The target is a transglycosylase SLT domain-containing protein from Alphaproteobacteria.

Target sequence: MLLGYAGSERGTLDGLIAHYATQYDVPEHLVRRVIVRESNYNPAARNGPYYGLMQISHATARGMGYRGEPAGLLDAETNLRYAVRYLAGAYMTAGHNDDRAVQFYARGYYYDAKRLGLLEKSGLR

Starting nanobody, numbered sequentially like the target: QVQLQESGGGSVQAGGSLKLSCAASGRTFSLLTMGWFRQAPGQDREFVATIEPGGGTDYADSVKGRFTISRDNAKNTGYLQMNSLKPEDTAVYYCAASEDRKFFSDDTVSYWGQGTQVTVSS

The two are predicted to dock like this:
């Protein structure tokens, strides 16, 4: 069970990162690499359509199962819950290669996953 | 809202070059990620290249070093320069655009062009 923490986000954030990395079978270092690249650990980051720690769009988050409002993706746990799922699909489609997974996370990987028969397993269908 | 019109397709011999254009009308092109995809007969649609609003680019391994994606935001136009063409590059090429930074599925591509045929003879 995880809760959002206002007063100790880095310590709490480490727990959340570990939790969702484990849940979606993604290396924790890869999740952290994407967070650094996307927001440098700023859960309030906004860049165009992209929100929060992992700079996920509302459309992408909805594809991962999110049903809330776009601004909810500025909550650290909510962002991780859906963006780490998306990264897990990228990691799988990348054959567990870290550099390619980051590339797929950034550009999308639907057709790559389709060629590999991984749409259902990655949650893209 | 946004309409995309490809041009520049045609037939060339292997080793030749073509430059595709994708003219966008309607919504501000400068806010969109633009990409090129292709589909050969009997195959699934394949990612070719993408360019973000800020100019960051990415390419499929099969085209790296031969194809260059670019954009001219003042003209609302994207381009794909295709050099050293091979028969395997023969396909219908589609321009695509999305409000998302990158394309992640058919469902998130906001706009597609009609396609332009590229044929590369041996």
């Amino acid at each position: 069970m995880l809760l959002g923490y206002a007063g100790s986000e880095r310590g709490t954030l480490d727990g959340l990162i570990a939790h969702y990395a484990t849940q979606y079978d993604v290396p924790e270092h890869l999740v952290r690499r994407v967070i650094v690249r996307e927001s440098n650990y700023n859960p309030a980051a906004r860049n165009g359509p992209y929100y929060g720690l992992m700079q996920i769009s509302h459309a992408t988050a909805r594809g991962m199962g999110y049903r809330g409002e776009p601004a909810g993706l500025l909550d650290a746990e909510t962002n991780l819950r859906y963006a780490v799922r998306y990264l897990a699909g990228a990691y799988m489609t990348a054959g567990h290669n870290d550099d390619r997974a980051v590339q797929f996370y950034a550009r999308g990987y639907y057709y790559d996953a389709k060629r590999l028969g991984l749409l259902e397993k990655s949650g893209l269908r | 809202q946004v309409q995309l019109q490809e041009s520049g397709g045609g037939s060339v011999q292997a080793g030749g070059s073509l430059k595709l254009s994708c003219a966008a009308s309607g919504r501000t092109f400068s806010l969109l990620t633009m990409g090129w995809f292709r589909q050969a007969p009997g195959q699934d649609r394949e990612f070719v290249a993408t360019i973000e609003p800020g100019g960051g680019t990415d390419y499929a391994d099969s085209v790296k070093g031969r194809f260059t994606i670019s954009r001219d935001n003042a003209k609302n136009t994207g381009y794909l320069q295709m050099n050293s063409l091979k028969p395997e590059d023969t396909a219908v090429y589609y321009c695509a655009a999305s409000e998302d930074r990158k394309f992640f599925s058919d469902d998130t591509v906001s706009y597609w062009g009609q396609g332009t045929q590229v044929t590369v003879s041996s």

Every structure and binding change here is a computed prediction, not a measurement.

## Mutant 1

Neither the binder's Thr33, in CDR1, nor its Thr108, in CDR3, touches the target steadily. What do Thr33→Tyr and Thr108→Gly do to predicted affinity?

Result: They raise it, making this mutant the current lead. Tyr33 grazes target Tyr50, while Gly108 makes no steady contact. Binder Arg101 gains packing against target Ala106, and binder Lys102 against target Tyr86 and Tyr105, so the benefit may be indirect.

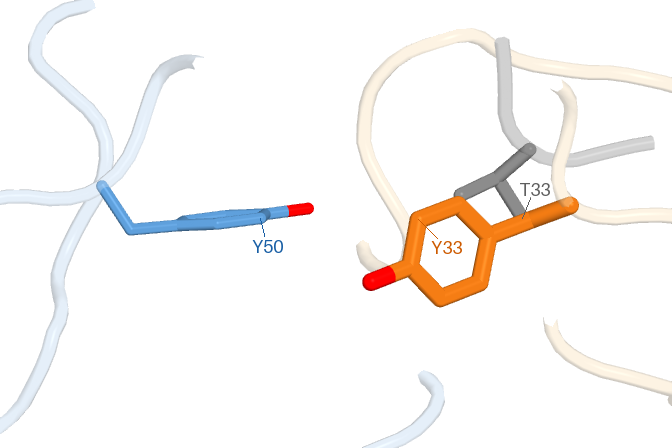
Thr33→Tyr beside target Tyr50, with the old side chain gray, the new one orange and target residues blue. Throughout, dashed lines are the polar contacts of just the one model drawn; the description keeps to bonds found in a majority of the models.

## Mutant 2

In CDR3, Ser105 packs against target Tyr110, while Asp106 hydrogen-bonds to target Tyr110 and Tyr111 and pairs with Lys114. Do Ser105→Thr and Asp106→Glu give the target a stronger predicted partner?

Result: No, a much weaker one, with no reliable pose. Both edits keep their chemistry but add bulk, which may crowd this patch.

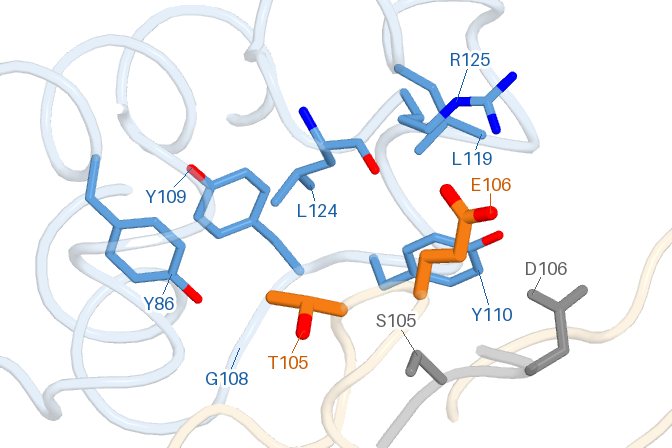
Asp106→Glu and Ser105→Thr overlaid on the earlier pose, near target Tyr110.

## Mutant 3

CDR3's Lys102 lies against target Tyr86, Tyr105 and Gly108, and Phe103 against target Ala59 and Thr60. Is predicted binding enhanced by Lys102→Arg and Phe103→Lys?

Result: Yes, greatly, and this becomes the current lead. Arg102 keeps the packing, adding a salt bridge to target Glu38 and hydrogen bonds to the backbone of target Gln55 and Tyr105. Lys103 touches only Ala59. Arginine's broad, hydrogen-donating tip plausibly helps, though neither edit is tested alone.

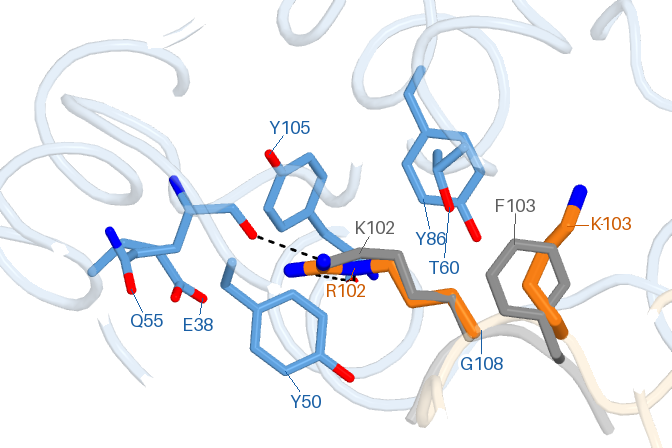
Lys102→Arg and Phe103→Lys with target Glu38, Gln55, Tyr86 and Tyr105.

## Mutant 4

Binder Ser105 rests on target Tyr110, while CDR3's Asp107 and Val109 lack steady contacts. Would Ser105→Asp, Asp107→Glu and Val109→Ala be a predicted gain or loss?

Result: A gain, and all three enter the current lead. Asp105 keeps the packing and adds a backbone hydrogen bond to target Tyr111. Glu107 hydrogen-bonds to Tyr110, perhaps through its longer reach, and Ala109 stays off the interface.

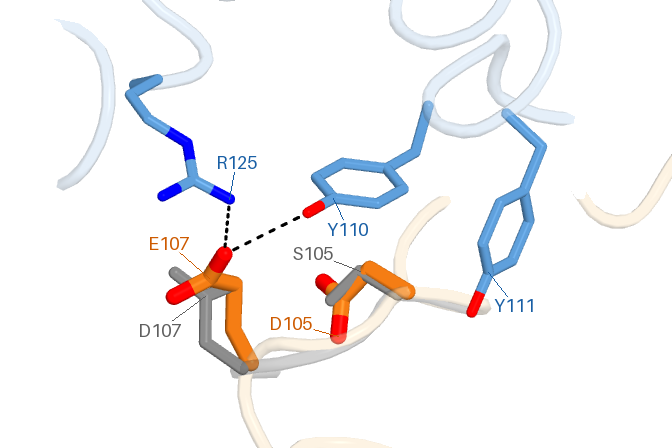
Ser105→Asp and Asp107→Glu near target Tyr110, Tyr111 and Arg125.

## Mutant 5

CDR2's Asp58 hydrogen-bonds to target Gln103, while binder Asp105 and Glu107 hold target Tyr110. If the current lead acquires Asp58→Ser, Asp105→Gly and Glu107→Asp, which way does predicted binding move?

Result: Sharply downward. The binder docks differently, with Ser58 bonding to target Ala59's backbone and Gly105 and Asp107 merely brushing target Asn47. Shortening side chains at two separate patches may release the original pose.

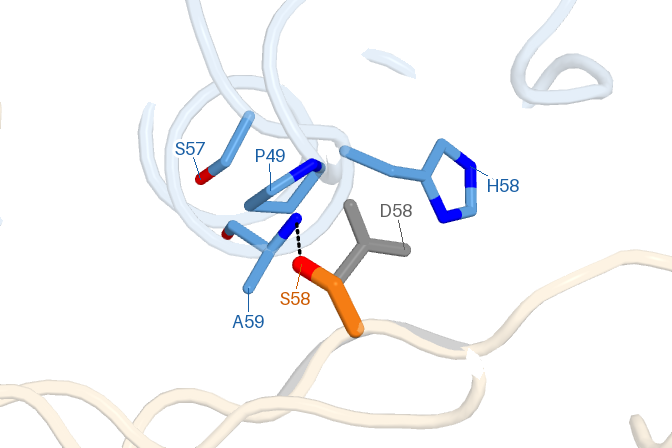
Asp58→Ser near target Ala59, with the old binder overlaid on the new pose.

## Mutant 6

Binder Arg102 bonds to the backbone of target Gln55 and Tyr105, and binder Asp105 contacts target Tyr110 and Tyr111. What do Arg102→Lys and Asp105→Ser do to predicted affinity?

Result: They lower it steeply, leaving no dependable pose. Both residues served in earlier designs, so the loop may now rely on their replacements. Keeping a positive charge at 102 is not enough here.

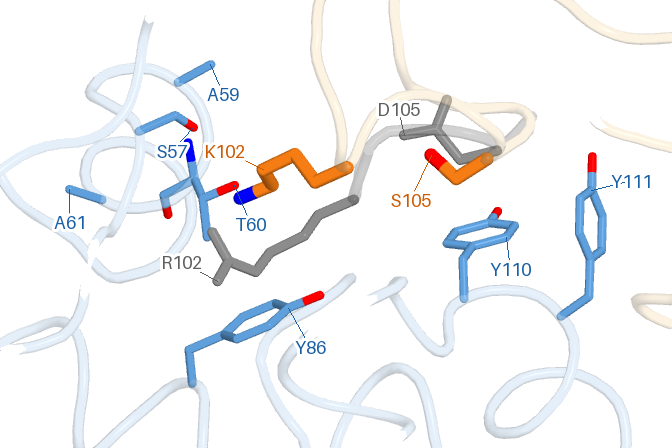
Arg102→Lys and Asp105→Ser overlaid on the earlier pose, near target Tyr86, Tyr110 and Tyr111.

## Mutant 7

The binder's Asp105, Asp106 and Glu107 engage target Tyr110, with Asp106 also reaching target Tyr111 and Lys114. Do Asp105→Arg, Asp106→Ser and Glu107→Arg make a stronger predicted partner?

Result: No, a far weaker one, with no settled placement. Turning this acidic stretch positive removes Lys114's partner and probably invites repulsion.

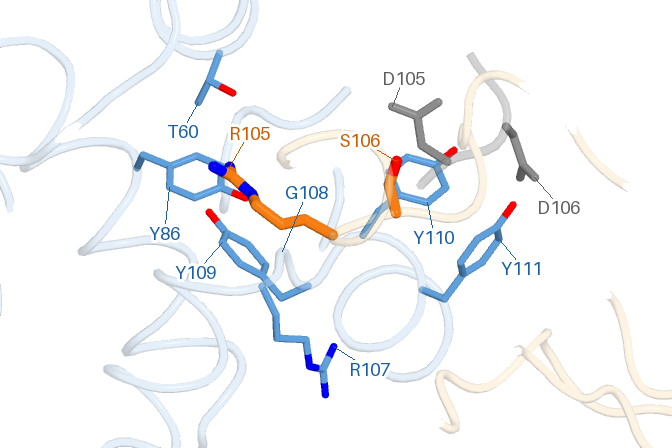
Asp106→Ser and Asp105→Arg overlaid on the earlier pose, near target Tyr110 and Tyr111.

## Mutant 8

Binder Asp58 bonds to target Gln103, and binder Arg102 nestles against target Tyr86, Tyr105 and Gly108. Is predicted binding enhanced by Asp58→Ser and Arg102→Trp?

Result: No, it is greatly diminished, and the pose is uncertain. Tryptophan's rigid ring cannot copy arginine's hydrogen bonds, and serine may fall short of Gln103.

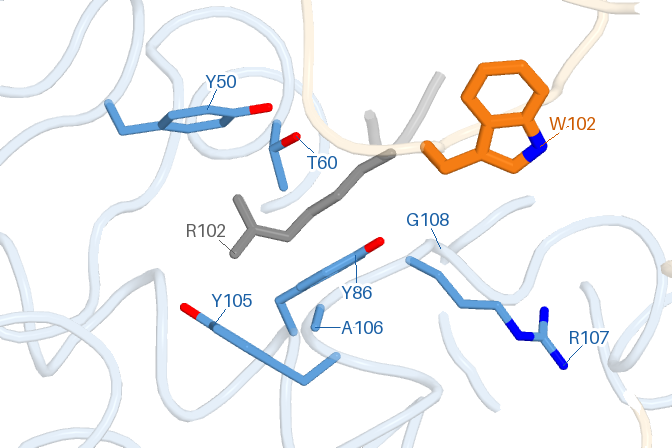
Arg102→Trp among target Tyr86, Tyr105 and Gly108.

## Mutant 9

CDR3's Asp100 hydrogen-bonds to target Tyr50 and Ser57, and Asp106 engages target Tyr110, Tyr111 and Lys114. Would Asp100→Trp and Asp106→Tyr be a predicted gain or loss?

Result: A large loss, without a trustworthy pose. Although target tyrosines line both sites, bulky rings are probably poor substitutes for compact, charged hydrogen-bond acceptors.

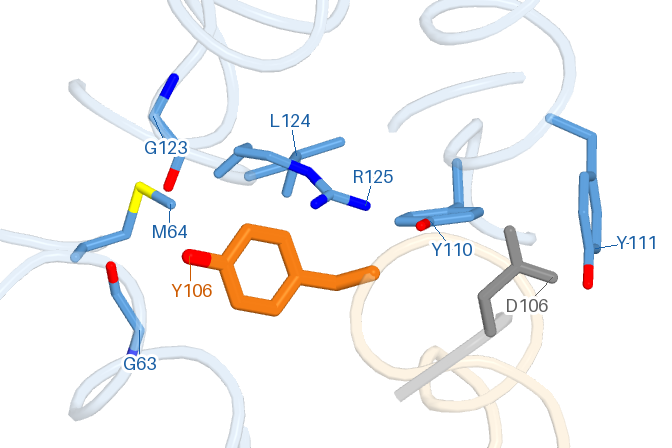
Asp106→Tyr overlaid on the earlier pose, near target Tyr110 and Tyr111.

## Mutant 10

Binder Tyr33 now packs against target Tyr50, and binder Asp58 bonds to target Gln103. With Tyr33→Pro and Asp58→Leu, which way does predicted binding move?

Result: Far downward. Pro33 hardly reaches Tyr50, and Leu58 lies against target Ala106 and Arg107. Binder Asp100 gains a bond to target Thr60, but binder Tyr59 loses its bond to Gln103 and Asp106 its salt bridge to target Lys114. The disturbance appears to spread across the interface.

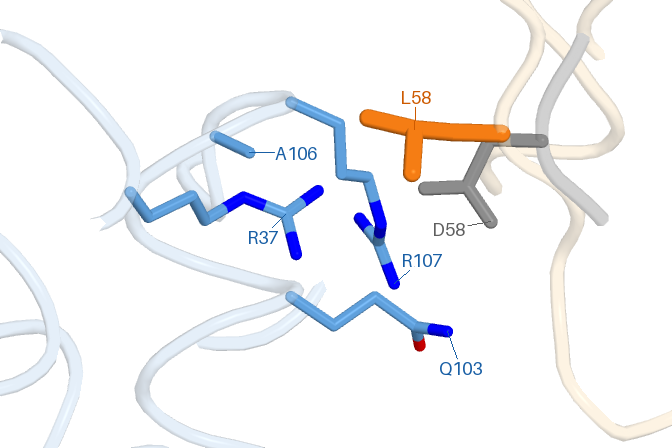
Asp58→Leu near target Gln103, Ala106 and Arg107.

## Mutant 11

Binder Asp58 and Glu107 hydrogen-bond to target Gln103 and Tyr110, respectively. What do Asp58→Ile and Glu107→Ala do to predicted affinity?

Result: They lower it drastically, and no clear pose emerges. Neither nonpolar side chain can replace the lost hydrogen bond, a likely cause.

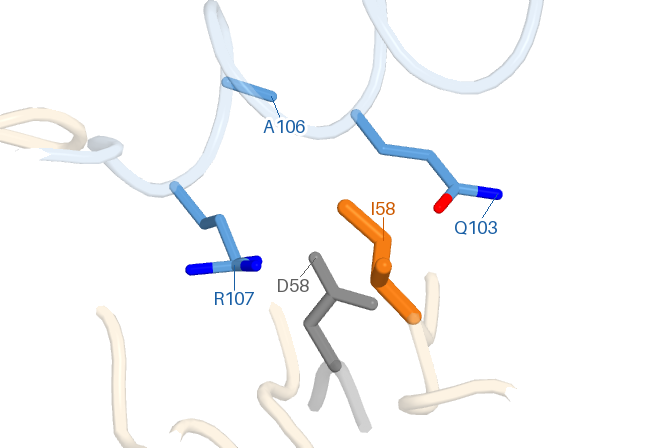
Asp58→Ile near target Gln103, Ala106 and Arg107.

## Mutant 12

Binder Arg102 bonds to target Gln55 and Tyr105, and binder Asp105 rests on target Tyr110. Do Arg102→Trp and Asp105→Gly yield a stronger predicted partner?

Result: No, a much weaker one, with no convincing placement. Tryptophan may fit poorly, while glycine removes a packing side chain and may loosen the loop.

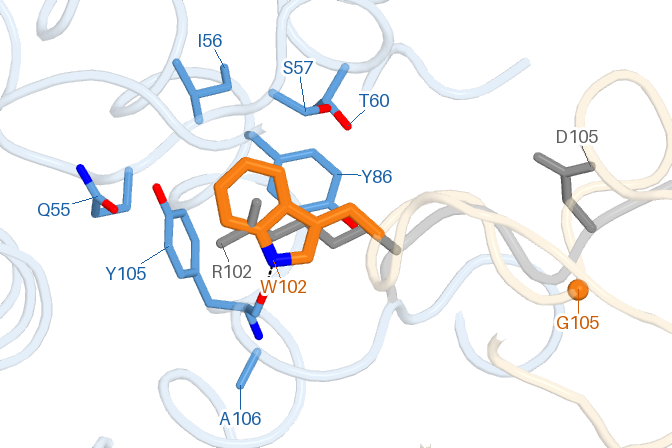
Arg102→Trp and Asp105→Gly with target Gln55, Tyr86 and Tyr105.

## Mutant 13

In the current lead, CDR3's Arg101 supplies the salt bridge to target Glu38 and contacts target Tyr50 and Ala106. Binder Arg102 bonds to target Gln55 and Tyr105, and Asp106 to target Tyr110, Tyr111 and Lys114. Is predicted binding enhanced by Arg101→Lys, Arg102→Thr and Asp106→Glu?

Result: No, it is diminished. Lys101 keeps only a backbone bond to Tyr50. Thr102 packs against target Tyr86 and Gly108 but trades its predecessor's bonds for one to target Thr60. Glu106 retains packing and the Lys114 salt bridge, without the tyrosine hydrogen bonds. The thinner polar network probably explains the decline.

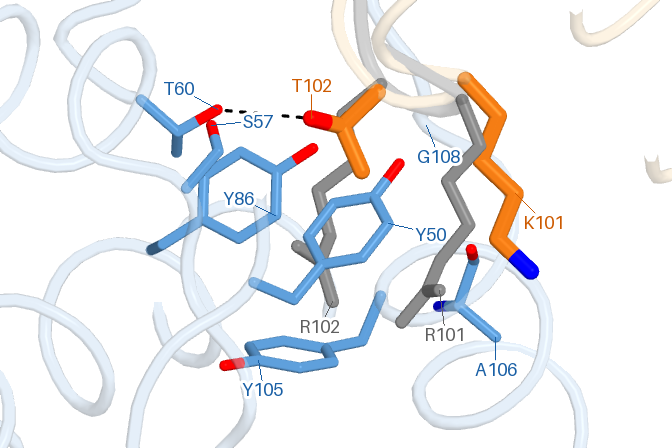
Arg102→Thr and Arg101→Lys near target Tyr50, Thr60 and Tyr86.

## Mutant 14

Binder Arg101 and Arg102 together reach target Glu38, Gln55, Tyr105 and Ala106. Would Arg101→Ser and Arg102→Ile be a predicted gain or loss?

Result: A heavy loss, with the pose unresolved. These short, uncharged side chains probably cannot reach Glu38 or satisfy the target's backbone oxygens.

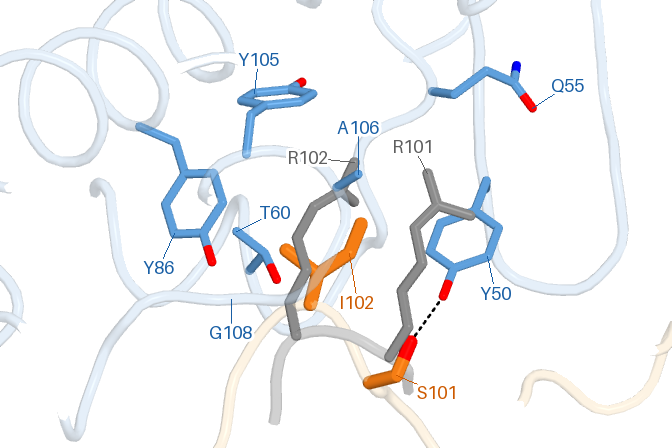
Arg102→Ile and Arg101→Ser near target Tyr50, Gln55 and Tyr105.

## Mutant 15

Binder Asp100 bonds to target Tyr50 and Ser57. CDR3's Phe104 skims target Tyr110 and Tyr111, which binder Asp106 hydrogen-bonds to. With Asp100→Glu, Phe104→Leu and Asp106→Thr, which way does predicted binding move?

Result: Steeply downward, with no reliable pose. Threonine cannot form the salt bridge to target Lys114, and glutamate may overshoot its partners, but the three effects cannot be separated.

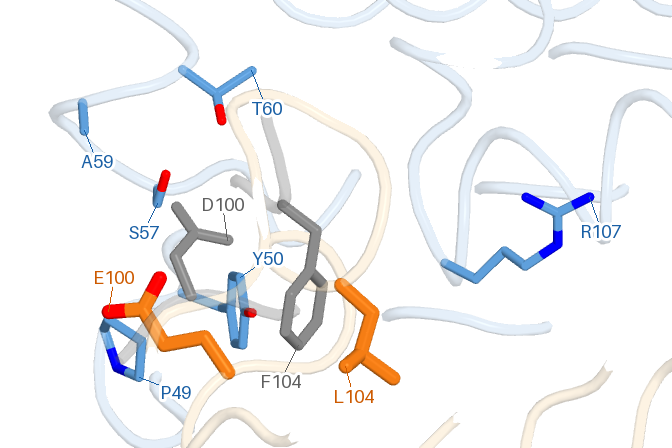
Asp100→Glu and Phe104→Leu near target Tyr50, Ser57 and Thr60.

## What the target wants

The best design is mutant 4, which includes the edits of mutants 1 and 3 and is predicted to bind far better than the starting nanobody.

Final sequence: QVQLQESGGGSVQAGGSLKLSCAASGRTFSLLYMGWFRQAPGQDREFVATIEPGGGTDYADSVKGRFTISRDNAKNTGYLQMNSLKPEDTAVYYCAASEDRRKFDDEGASYWGQGTQVTVSS

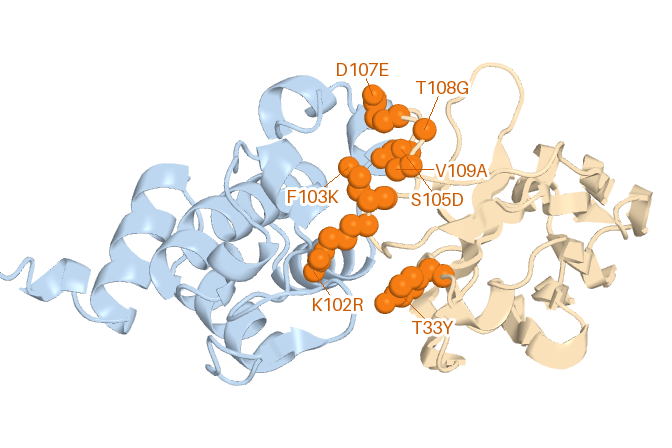
The final complex, with the target pale blue, the binder pale orange and side chains that differ from the start as orange spheres.

The predictions favor a CDR3 with arginines at 101 and 102, serving target Glu38 and the backbone of Gln55, Tyr105 and Ala106. They favor an acidic run of Asp105, Asp106 and Glu107 against target Tyr110, Tyr111 and Lys114. Binder Asp100 and Tyr33 meet target Tyr50, and binder Asp58 holds target Gln103.

The framework contributes too, though it goes untested: Phe37, Arg45 and Trp112 pack against target Tyr111, Phe47 lies against target Arg107, and Asp61 pairs with target Arg100.

Because edits always come in groups, single-position preferences remain inferences. The predictions discourage swapping the binder's charged contacts for aromatic or nonpolar side chains, shortening the arginines, or making the acidic run positive. Even conservative swaps, such as Asp106→Glu or Arg102→Lys, appear only in mutants predicted to bind less well.